Biochemist: The target is the cyclic-phosphate processing Receiver domain-containing protein from Flavobacteriales: MELTKRLLFLDDIRYPIEAYHYTKQDIFLRKEWHIVRNYEQFVNRIMEKGLPEMISFDHDLADVHYLKPNADEYTEKTGYDCAKWLIEYCMDNYLDVPKFYCHSMNPVGKKNILSLLENFKQL

The starting nanobody, numbered sequentially along its chain, is: QLQLVETGGGLVKPGGSLRLSCVVSGFSGIPIAEAWVRQAPGKELEWVSDIQIESWITYYADSVKGRFTISTDNAKNTLYLQMSSLKPEDTAVYYCARFDISDGTLTFYWGQGTQVTVSS

The predicted pose of the binder on its target:
């Protein structure tokens, strides 16, 4: 039995309705979205529930040092790191990447995420 | 279970005014935003306006900006849409909607709608 697929929204602070106001993409208004706030939540959600139908990425997931109070060094994983993990997951499991969008306002991060995913999709 | 009930629709002449109300009751999660959407006969749903619960920032579709005002009365759990300078193209069923987050999922809840007809 196939489980109901969901839409996955990766952003450290925003909700899809906020992304609608600057992207103007109606999908942010008309679909239910499961929201993950960081790399760990992104990975855990996909490992628990499988691939979503679509993922919308942000690049900047900046709150990692506030969430790890015992760390003397801060390591921040980004939306790009999530995309790299997704590709490895799909390769290891013989799956195609799901549909994707990037709602990031960081133009370099957006380009890097989309280029990575588009290059894999071509294979 | 969250319930939304719209009232205040009716027949109005072009240039007229109406105020829509939406009473929200029940519980489903953490409220994020409240919105008005509309559907004209034979058309897709059109977003009209929303208000962000925490920040009180408001947004409007270009087609209604300057004519419609969204507001809320938290003491009454009521969302309002004040409509003025109404045009025949504003004719639609108007729905209020609420966006709640629960267990990481953002869900849209909709009312039954109230008919607004702008006609000579």
């Amino acid at each position: 039995m196939e489980l109901t697929k969901r839409l996955l929204f990766l952003d450290d602070i925003r909700y899809p309705i906020e992304a609608y106001h600057y992207t103007k993409q109606d999908i942010f208004l008309r679909k239910e979205w499961h929201i993950v706030r960081n790399y760990e939540q992104f990975v855990n959600r996909i490992m628990e529930k499988g691939l979503p139908e679509m993922i919308s990425f942000d690049h900047d997931l900046a709150d990692v040092h506030y969430l790890k109070p015992n760390a003397d060094e801060y390591t921040e994983k980004t939306g790009y790191d999530c995309a790299k993990w997704l590709i490895e997951y799909c390769m290891d499991n013989y799956l195609d990447v799901p549909k994707f969008y990037c709602h990031s306002m960081n133009p370099v991060g957006k380009k890097n995420i989309l280029s990575l995913l588009e290059n894999f999709k071509q294979l | 279970q969250l319930q939304l009930v719209e009232t205040g629709g009716g027949l109005v002449k072009p240039g007229g005014s109406l105020r829509l109300s939406c009473v929200v009751s029940g519980f489903s999660g953490i409220p994020i935003a409240e919105a008005w959407v509309r559907q004209a006969p034979g058309k897709e749903l059109e977003w009209v306006s929303d208000i962000q619960i925490e920040s009180w920032i408001t947004y409007y579709a270009d087609s209604v900006k300057g004519r419609f005002t969204i507001s809320t009365d938290n003491a009454k759990n009521t969302l309002y849409l004040q409509m003025s300078s109404l045009k025949p193209e504003d004719t639609a069923v108007y729905y209020c909607a609420r966006f709640d987050i629960s267990d990481g999922t953002l869900t849209f809840y909709w009312g039954q709608g109230t008919q607004v007809t702008v006609s000579s």

Structural biologist: The structures here are models, and every effect on binding is predicted from them rather than measured.

Biochemist: The first step is T105I in CDR3, where the binder's Thr105 hydrogen-bonds to the target's His34. What happens?

Structural biologist: It comes out ahead in the prediction and becomes the working design. Ile105 gives up the hydrogen bond and rests against target Glu32 and His34, while binder Leu106 gains contact with target Tyr15 and Ile35. The added packing probably outweighs the contacts lost.

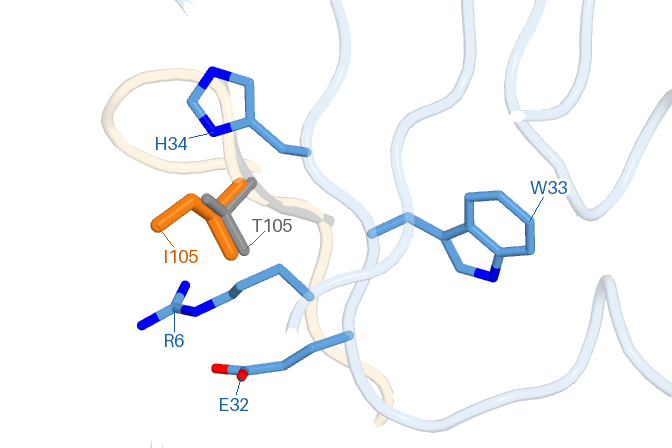
T105I, with the old side chain gray, the new one orange, and target Arg6, Glu32, Trp33 and His34 blue. Only one of the repeated predictions is pictured each time, with dashes for its possible hydrogen bonds; the description keeps to bonds found in a majority of the models.

Biochemist: What about I32V, I105S and L106I together? Besides those CDR3 contacts, this involves CDR1's Ile32, which touches target Tyr15.

Structural biologist: The combination falls far behind. Val32 still meets Tyr15, and Ser105 hydrogen-bonds to target His34 but leaves Glu32. Ile106 keeps its backbone bond to target Trp33 while losing Tyr15 and Pro16. Reduced CDR3 packing may be responsible, though no single substitution can be blamed.

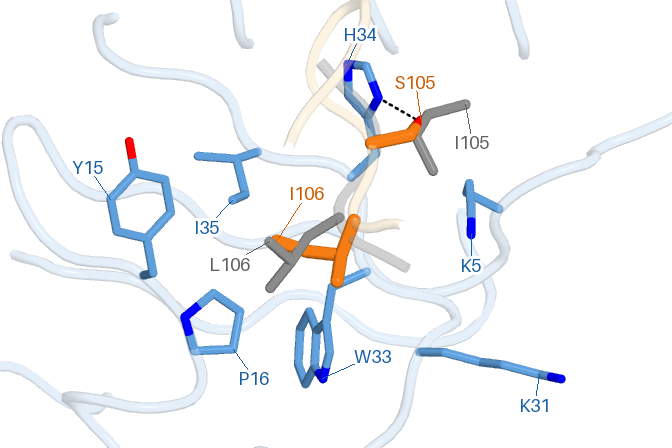
L106I and I105S beside target Lys5, Tyr15, Pro16, Trp33, His34 and Ile35.

Biochemist: CDR3's Thr107 lies against target Glu32. How does T107D fare?

Structural biologist: Far behind the working design. Asp107 only grazes target Lys31, and binder Leu106 loses target Tyr15 and Ile35. A carboxylate near Glu32 may be repelled, unsettling the loop.

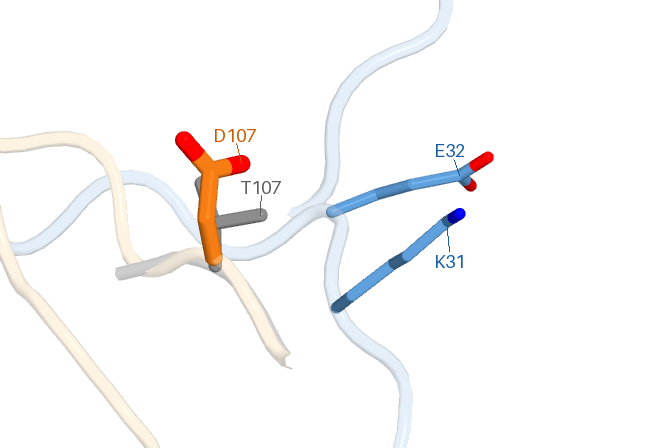
T107D with target Lys31 and Glu32.

Biochemist: In CDR2, Asp50 touches target Ile17 and hydrogen-bonds to His21. What does D50Y do?

Structural biologist: The prediction puts it far behind. The variant has no reliable modelled placement, so its contacts are unknown. Plausibly, a bulky ring cannot fit where the short aspartate meets the histidine.

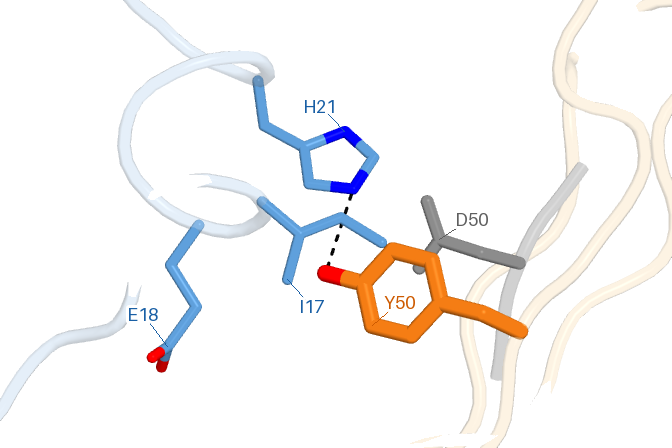
D50Y near target Ile17, Glu18 and His21.

Biochemist: And F108L? CDR3's Phe108 leans on target Lys31, and their backbones share a hydrogen bond.

Structural biologist: Leucine comes out ahead and joins the working design. It keeps both interactions and adds further backbone hydrogen bonding to Lys31, while framework Trp47 trades target His21 for Ile17. The smaller side chain may let the backbone settle more closely.

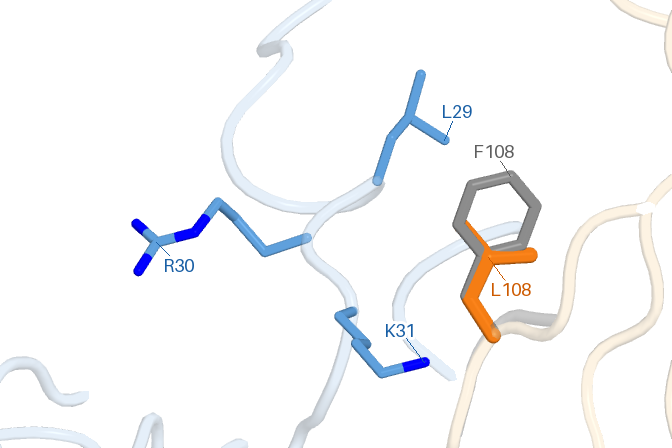
F108L alongside target Leu29, Arg30 and Lys31.

Biochemist: Binder Ile105 sits against target Glu32 and His34. What follows from I105Y?

Structural biologist: That step comes out behind. Tyr105 keeps His34 and reaches target Leu3, but leaves Glu32, and binder Leu106 loses target Tyr15 and Ile35. The ring seems too large to preserve the neighbouring packing.

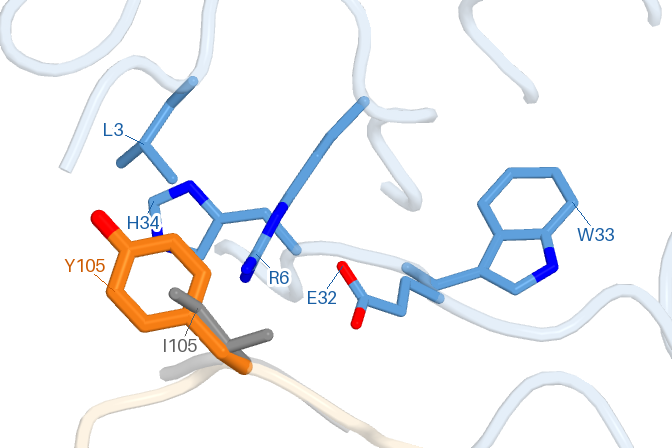
I105Y among target Leu3, Arg6, Glu32, Trp33 and His34.

Biochemist: CDR3's Gly104 pairs its backbone with that of target Ile35. How does G104L compare?

Structural biologist: It is about level, so glycine stays. Leu104 makes the same hydrogen bond, which probably needs no particular side chain.

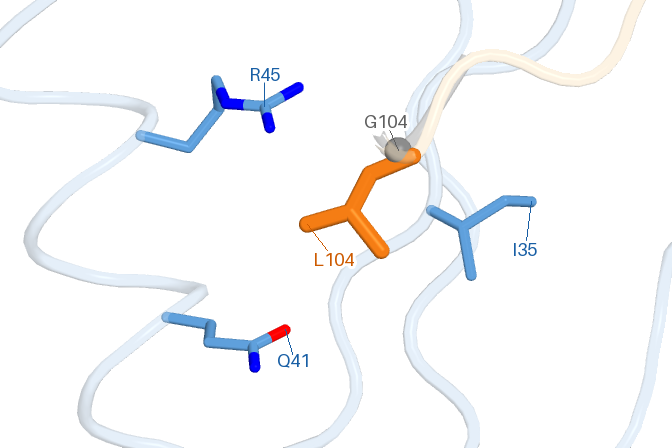
G104L with target Ile35, Gln41 and Arg45.

Biochemist: What if I105E puts a charge where the binder's isoleucine meets target Glu32 and His34?

Structural biologist: It lands far behind in the prediction. Glu105 hydrogen-bonds to His34 and forms a salt bridge with target Arg45. However, binder Leu106 loses target Tyr15 and Ile35, and binder Leu108 loses its backbone pairing with target Lys31. The new polar contacts apparently cannot repay that disruption, and repulsion from Glu32 may contribute.

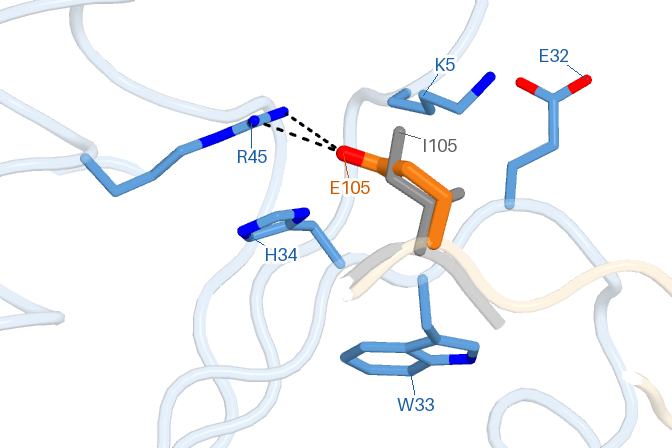
I105E amid target Lys5, Glu32, Trp33, His34 and Arg45.

Biochemist: Binder Leu106 nestles against target Tyr15, Pro16 and Ile35, with a backbone bond to Trp33. What about L106R?

Structural biologist: Arginine trails by a wide margin, and the model cannot place this variant with confidence. A long, charged side chain is presumably a poor match for that hydrophobic patch.

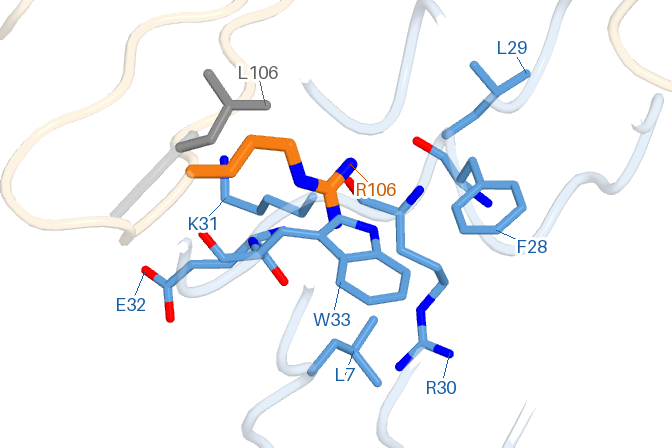
L106R laid onto the earlier design's pose, with target Leu7 and Phe28 through Trp33.

Biochemist: Take G104W, T107N and L108I together. In the working design, Gly104 bonds to target Ile35, while Thr107 and Leu108 touch target Lys31.

Structural biologist: They come out behind. Trp104 retains the backbone bond, but Asn107 only brushes the target. Ile108 contacts target Arg30, Lys31 and Glu32, hydrogen-bonding to Glu32 in place of Lys31. Losing that backbone pairing may matter, although this step cannot separate the substitutions.

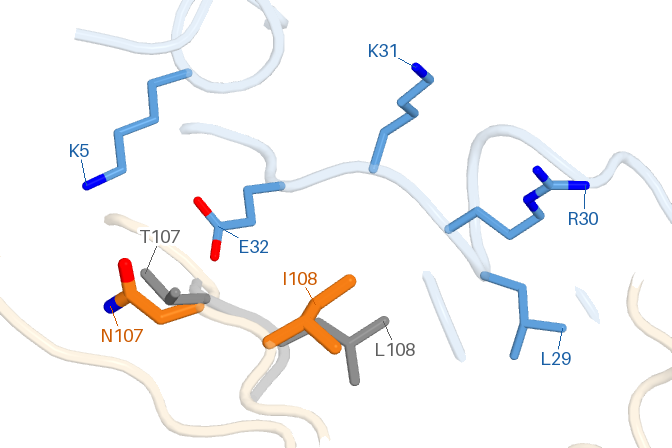
L108I and T107N near target Lys5 and Leu29 through Glu32.

Biochemist: CDR3's Phe99 rests on target Ile17. Where does F99D land?

Structural biologist: Far behind. Asp99 hardly reaches Ile17, and binder Trp47 loses it too. Framework Glu44 also ends up near the like-charged target Asp26. Replacing an aromatic ring with a small acid likely leaves Ile17 poorly covered.

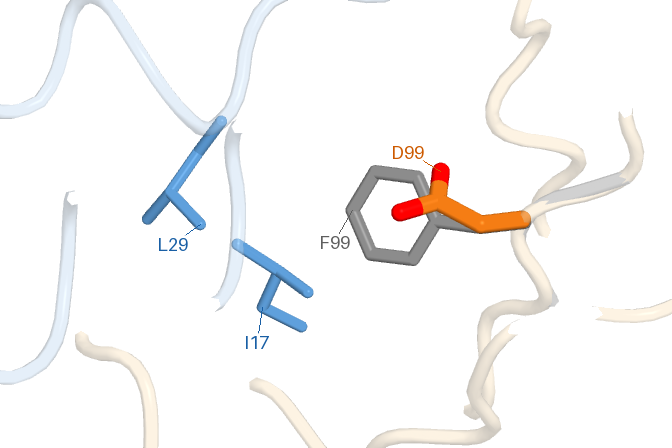
F99D with target Ile17 and Leu29.

Biochemist: What of Q52M, W56G and I101L? In CDR2, Gln52 skims target Ile17, Glu18 and His21, and Trp56 has no lasting contact. CDR3's Ile101 touches target Tyr15 and Ile35.

Structural biologist: This set comes out ahead in the prediction, and all three enter the working design. Met52 lies against Ile17 and Glu18, Gly56 stays unengaged, and Leu101 keeps only Tyr15. Binder Tyr59 gains target Tyr20 and Lys24, and binder Asp50 adds packing against His21. Fuller CDR2 contact is a plausible reason, but the credit belongs to the group.

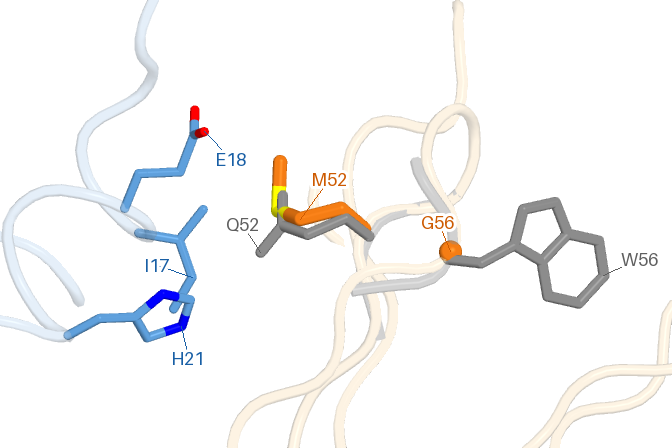
Q52M and W56G with target Ile17, Glu18 and His21.

Biochemist: On this background, what does I105T do to the binder's contact with target Glu32 and His34?

Structural biologist: The result is roughly a tie, and isoleucine stays. Thr105 hydrogen-bonds to His34 and, unlike in the starting design, also touches Glu32. That may explain why isoleucine's earlier advantage disappears here.

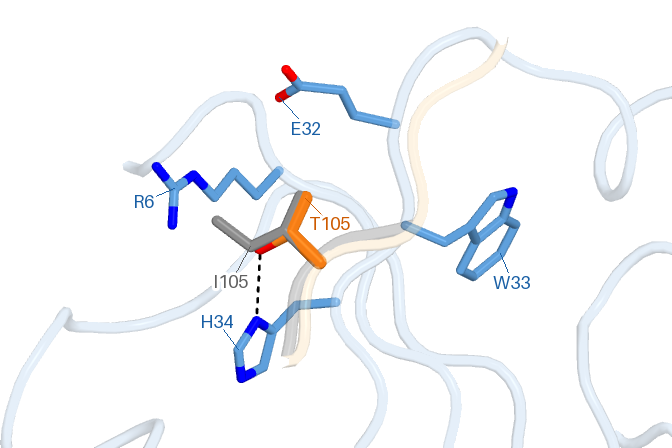
I105T beside target Arg6, Glu32, Trp33 and His34.

Biochemist: And G104Y, at the binder glycine that bonds to target Ile35?

Structural biologist: The prediction is essentially unchanged, so it is not adopted. Tyr104 preserves the backbone bond and leans on target Arg45, a contact that seems to add little.

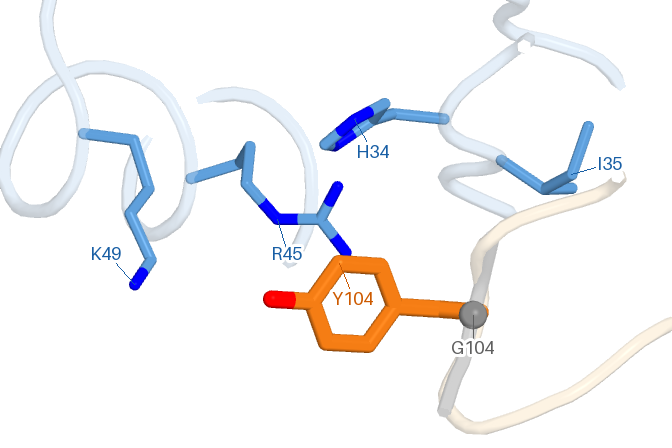
G104Y near target His34, Ile35, Arg45 and Lys49.

Biochemist: Binder Leu101 touches target Tyr15. What happens on reversing it with L101I?

Structural biologist: The two run about even, and leucine remains. Ile101 touches Tyr15 and regains target Ile35, while binder Phe99 loses target Leu29. Either isomer appears adequate, suggesting that the earlier gain comes from Q52M, W56G or both.

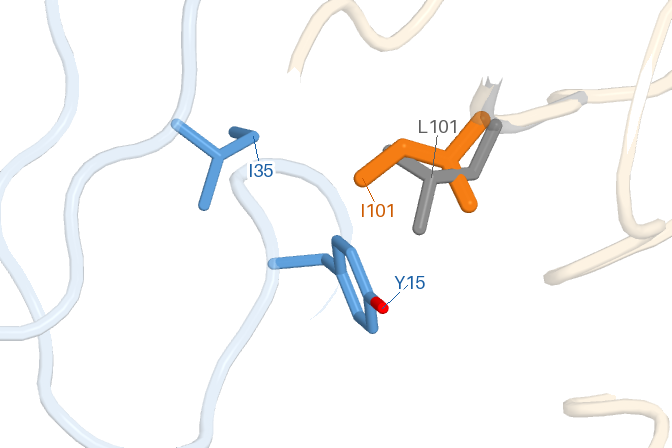
L101I with target Tyr15 and Ile35.

Biochemist: How does G104W fare alone, given the glycine's backbone bond to target Ile35?

Structural biologist: It comes out level, leaving the working design as it is. Trp104 holds that bond and adds packing against target Ile35 and Arg37, without evident benefit. The setback in its earlier combination therefore more likely involves T107N or L108I, though the background differs.

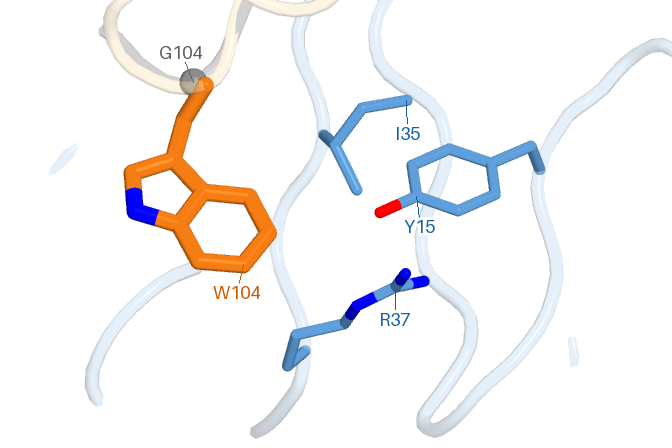
G104W alongside target Tyr15, Ile35 and Arg37.

Biochemist: Consider E54A, G104D and I105T. CDR2's Glu54 has no stable target contact, while binder Gly104 bonds to target Ile35 and binder Ile105 meets target Glu32 and His34.

Structural biologist: Together they fall behind. Ala54 remains unengaged, Asp104 keeps the backbone bond, and Thr105 touches Glu32 and hydrogen-bonds to His34. Binder Phe99 and Thr107 lose target Leu29 and Lys31, respectively. Since I105T alone is neutral, the other substitutions or the combination may be responsible; the contacts do not settle it.

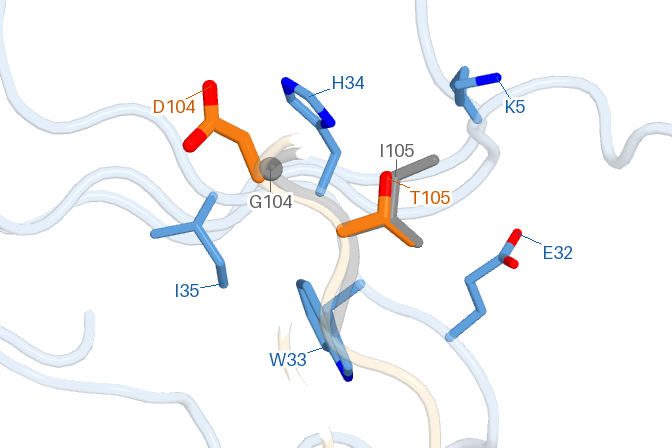
I105T and G104D with target Lys5 and Glu32 through Ile35.

Biochemist: What about G104S, a small polar replacement for the binder glycine paired with target Ile35?

Structural biologist: Neither ahead nor behind, so glycine is retained. Ser104 makes the same backbone bond, again suggesting that the main chain does the work here.

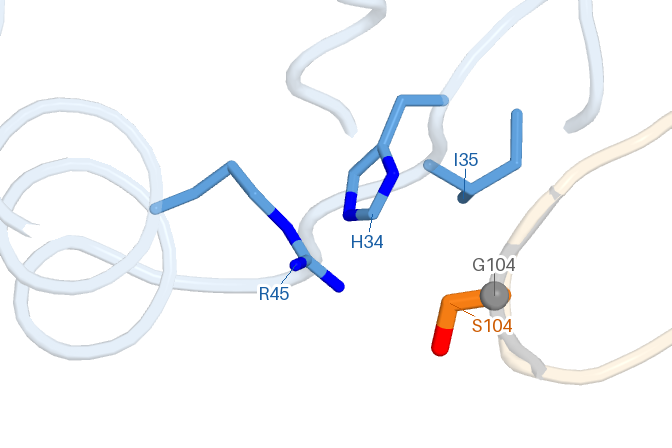
G104S beside target His34, Ile35 and Arg45.

Biochemist: Which design is best overall?

Structural biologist: The one carrying Q52M, W56G, I101L, T105I and F108L. It comes out far ahead of the start in the prediction, with a confidently modelled interface. Its sequence is: QLQLVETGGGLVKPGGSLRLSCVVSGFSGIPIAEAWVRQAPGKELEWVSDIMIESGITYYADSVKGRFTISTDNAKNTLYLQMSSLKPEDTAVYYCARFDLSDGILTLYWGQGTQVTVSS

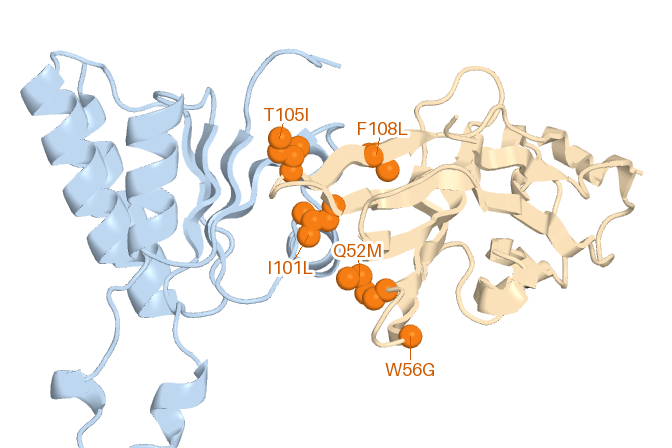
The whole final complex, with the target pale blue, the binder pale orange, and side chains that differ from the start as orange spheres.

Biochemist: So what does this target want from a binder?

Structural biologist: The predictions favor a CDR3 whose backbone at positions 104, 106 and 108 pairs with target Ile35, Trp33 and Lys31. Along that stretch they favor leucine at 106 against target Tyr15, Pro16 and Ile35, threonine at 107, and leucine over phenylalanine at 108. Position 105 suits a compact, branched residue that touches target Glu32 and His34, either isoleucine or, in the final background, threonine. Position 104 tolerates uncharged residues from glycine to tryptophan, and 101 accepts leucine or isoleucine beside target Tyr15.

They also favor hydrophobic cover for target Ile17, supplied in the best design by binder Trp47, Met52 and Phe99, with the short Asp50 hydrogen-bonding to target His21 and binder Tyr59 lying along the same helix. They disfavor acids at binder positions 99, 105 and 107, arginine at 106, and tyrosine at 50 or 105. Even a new salt bridge brings no predicted gain in binding when the surrounding packing and backbone pairing give way.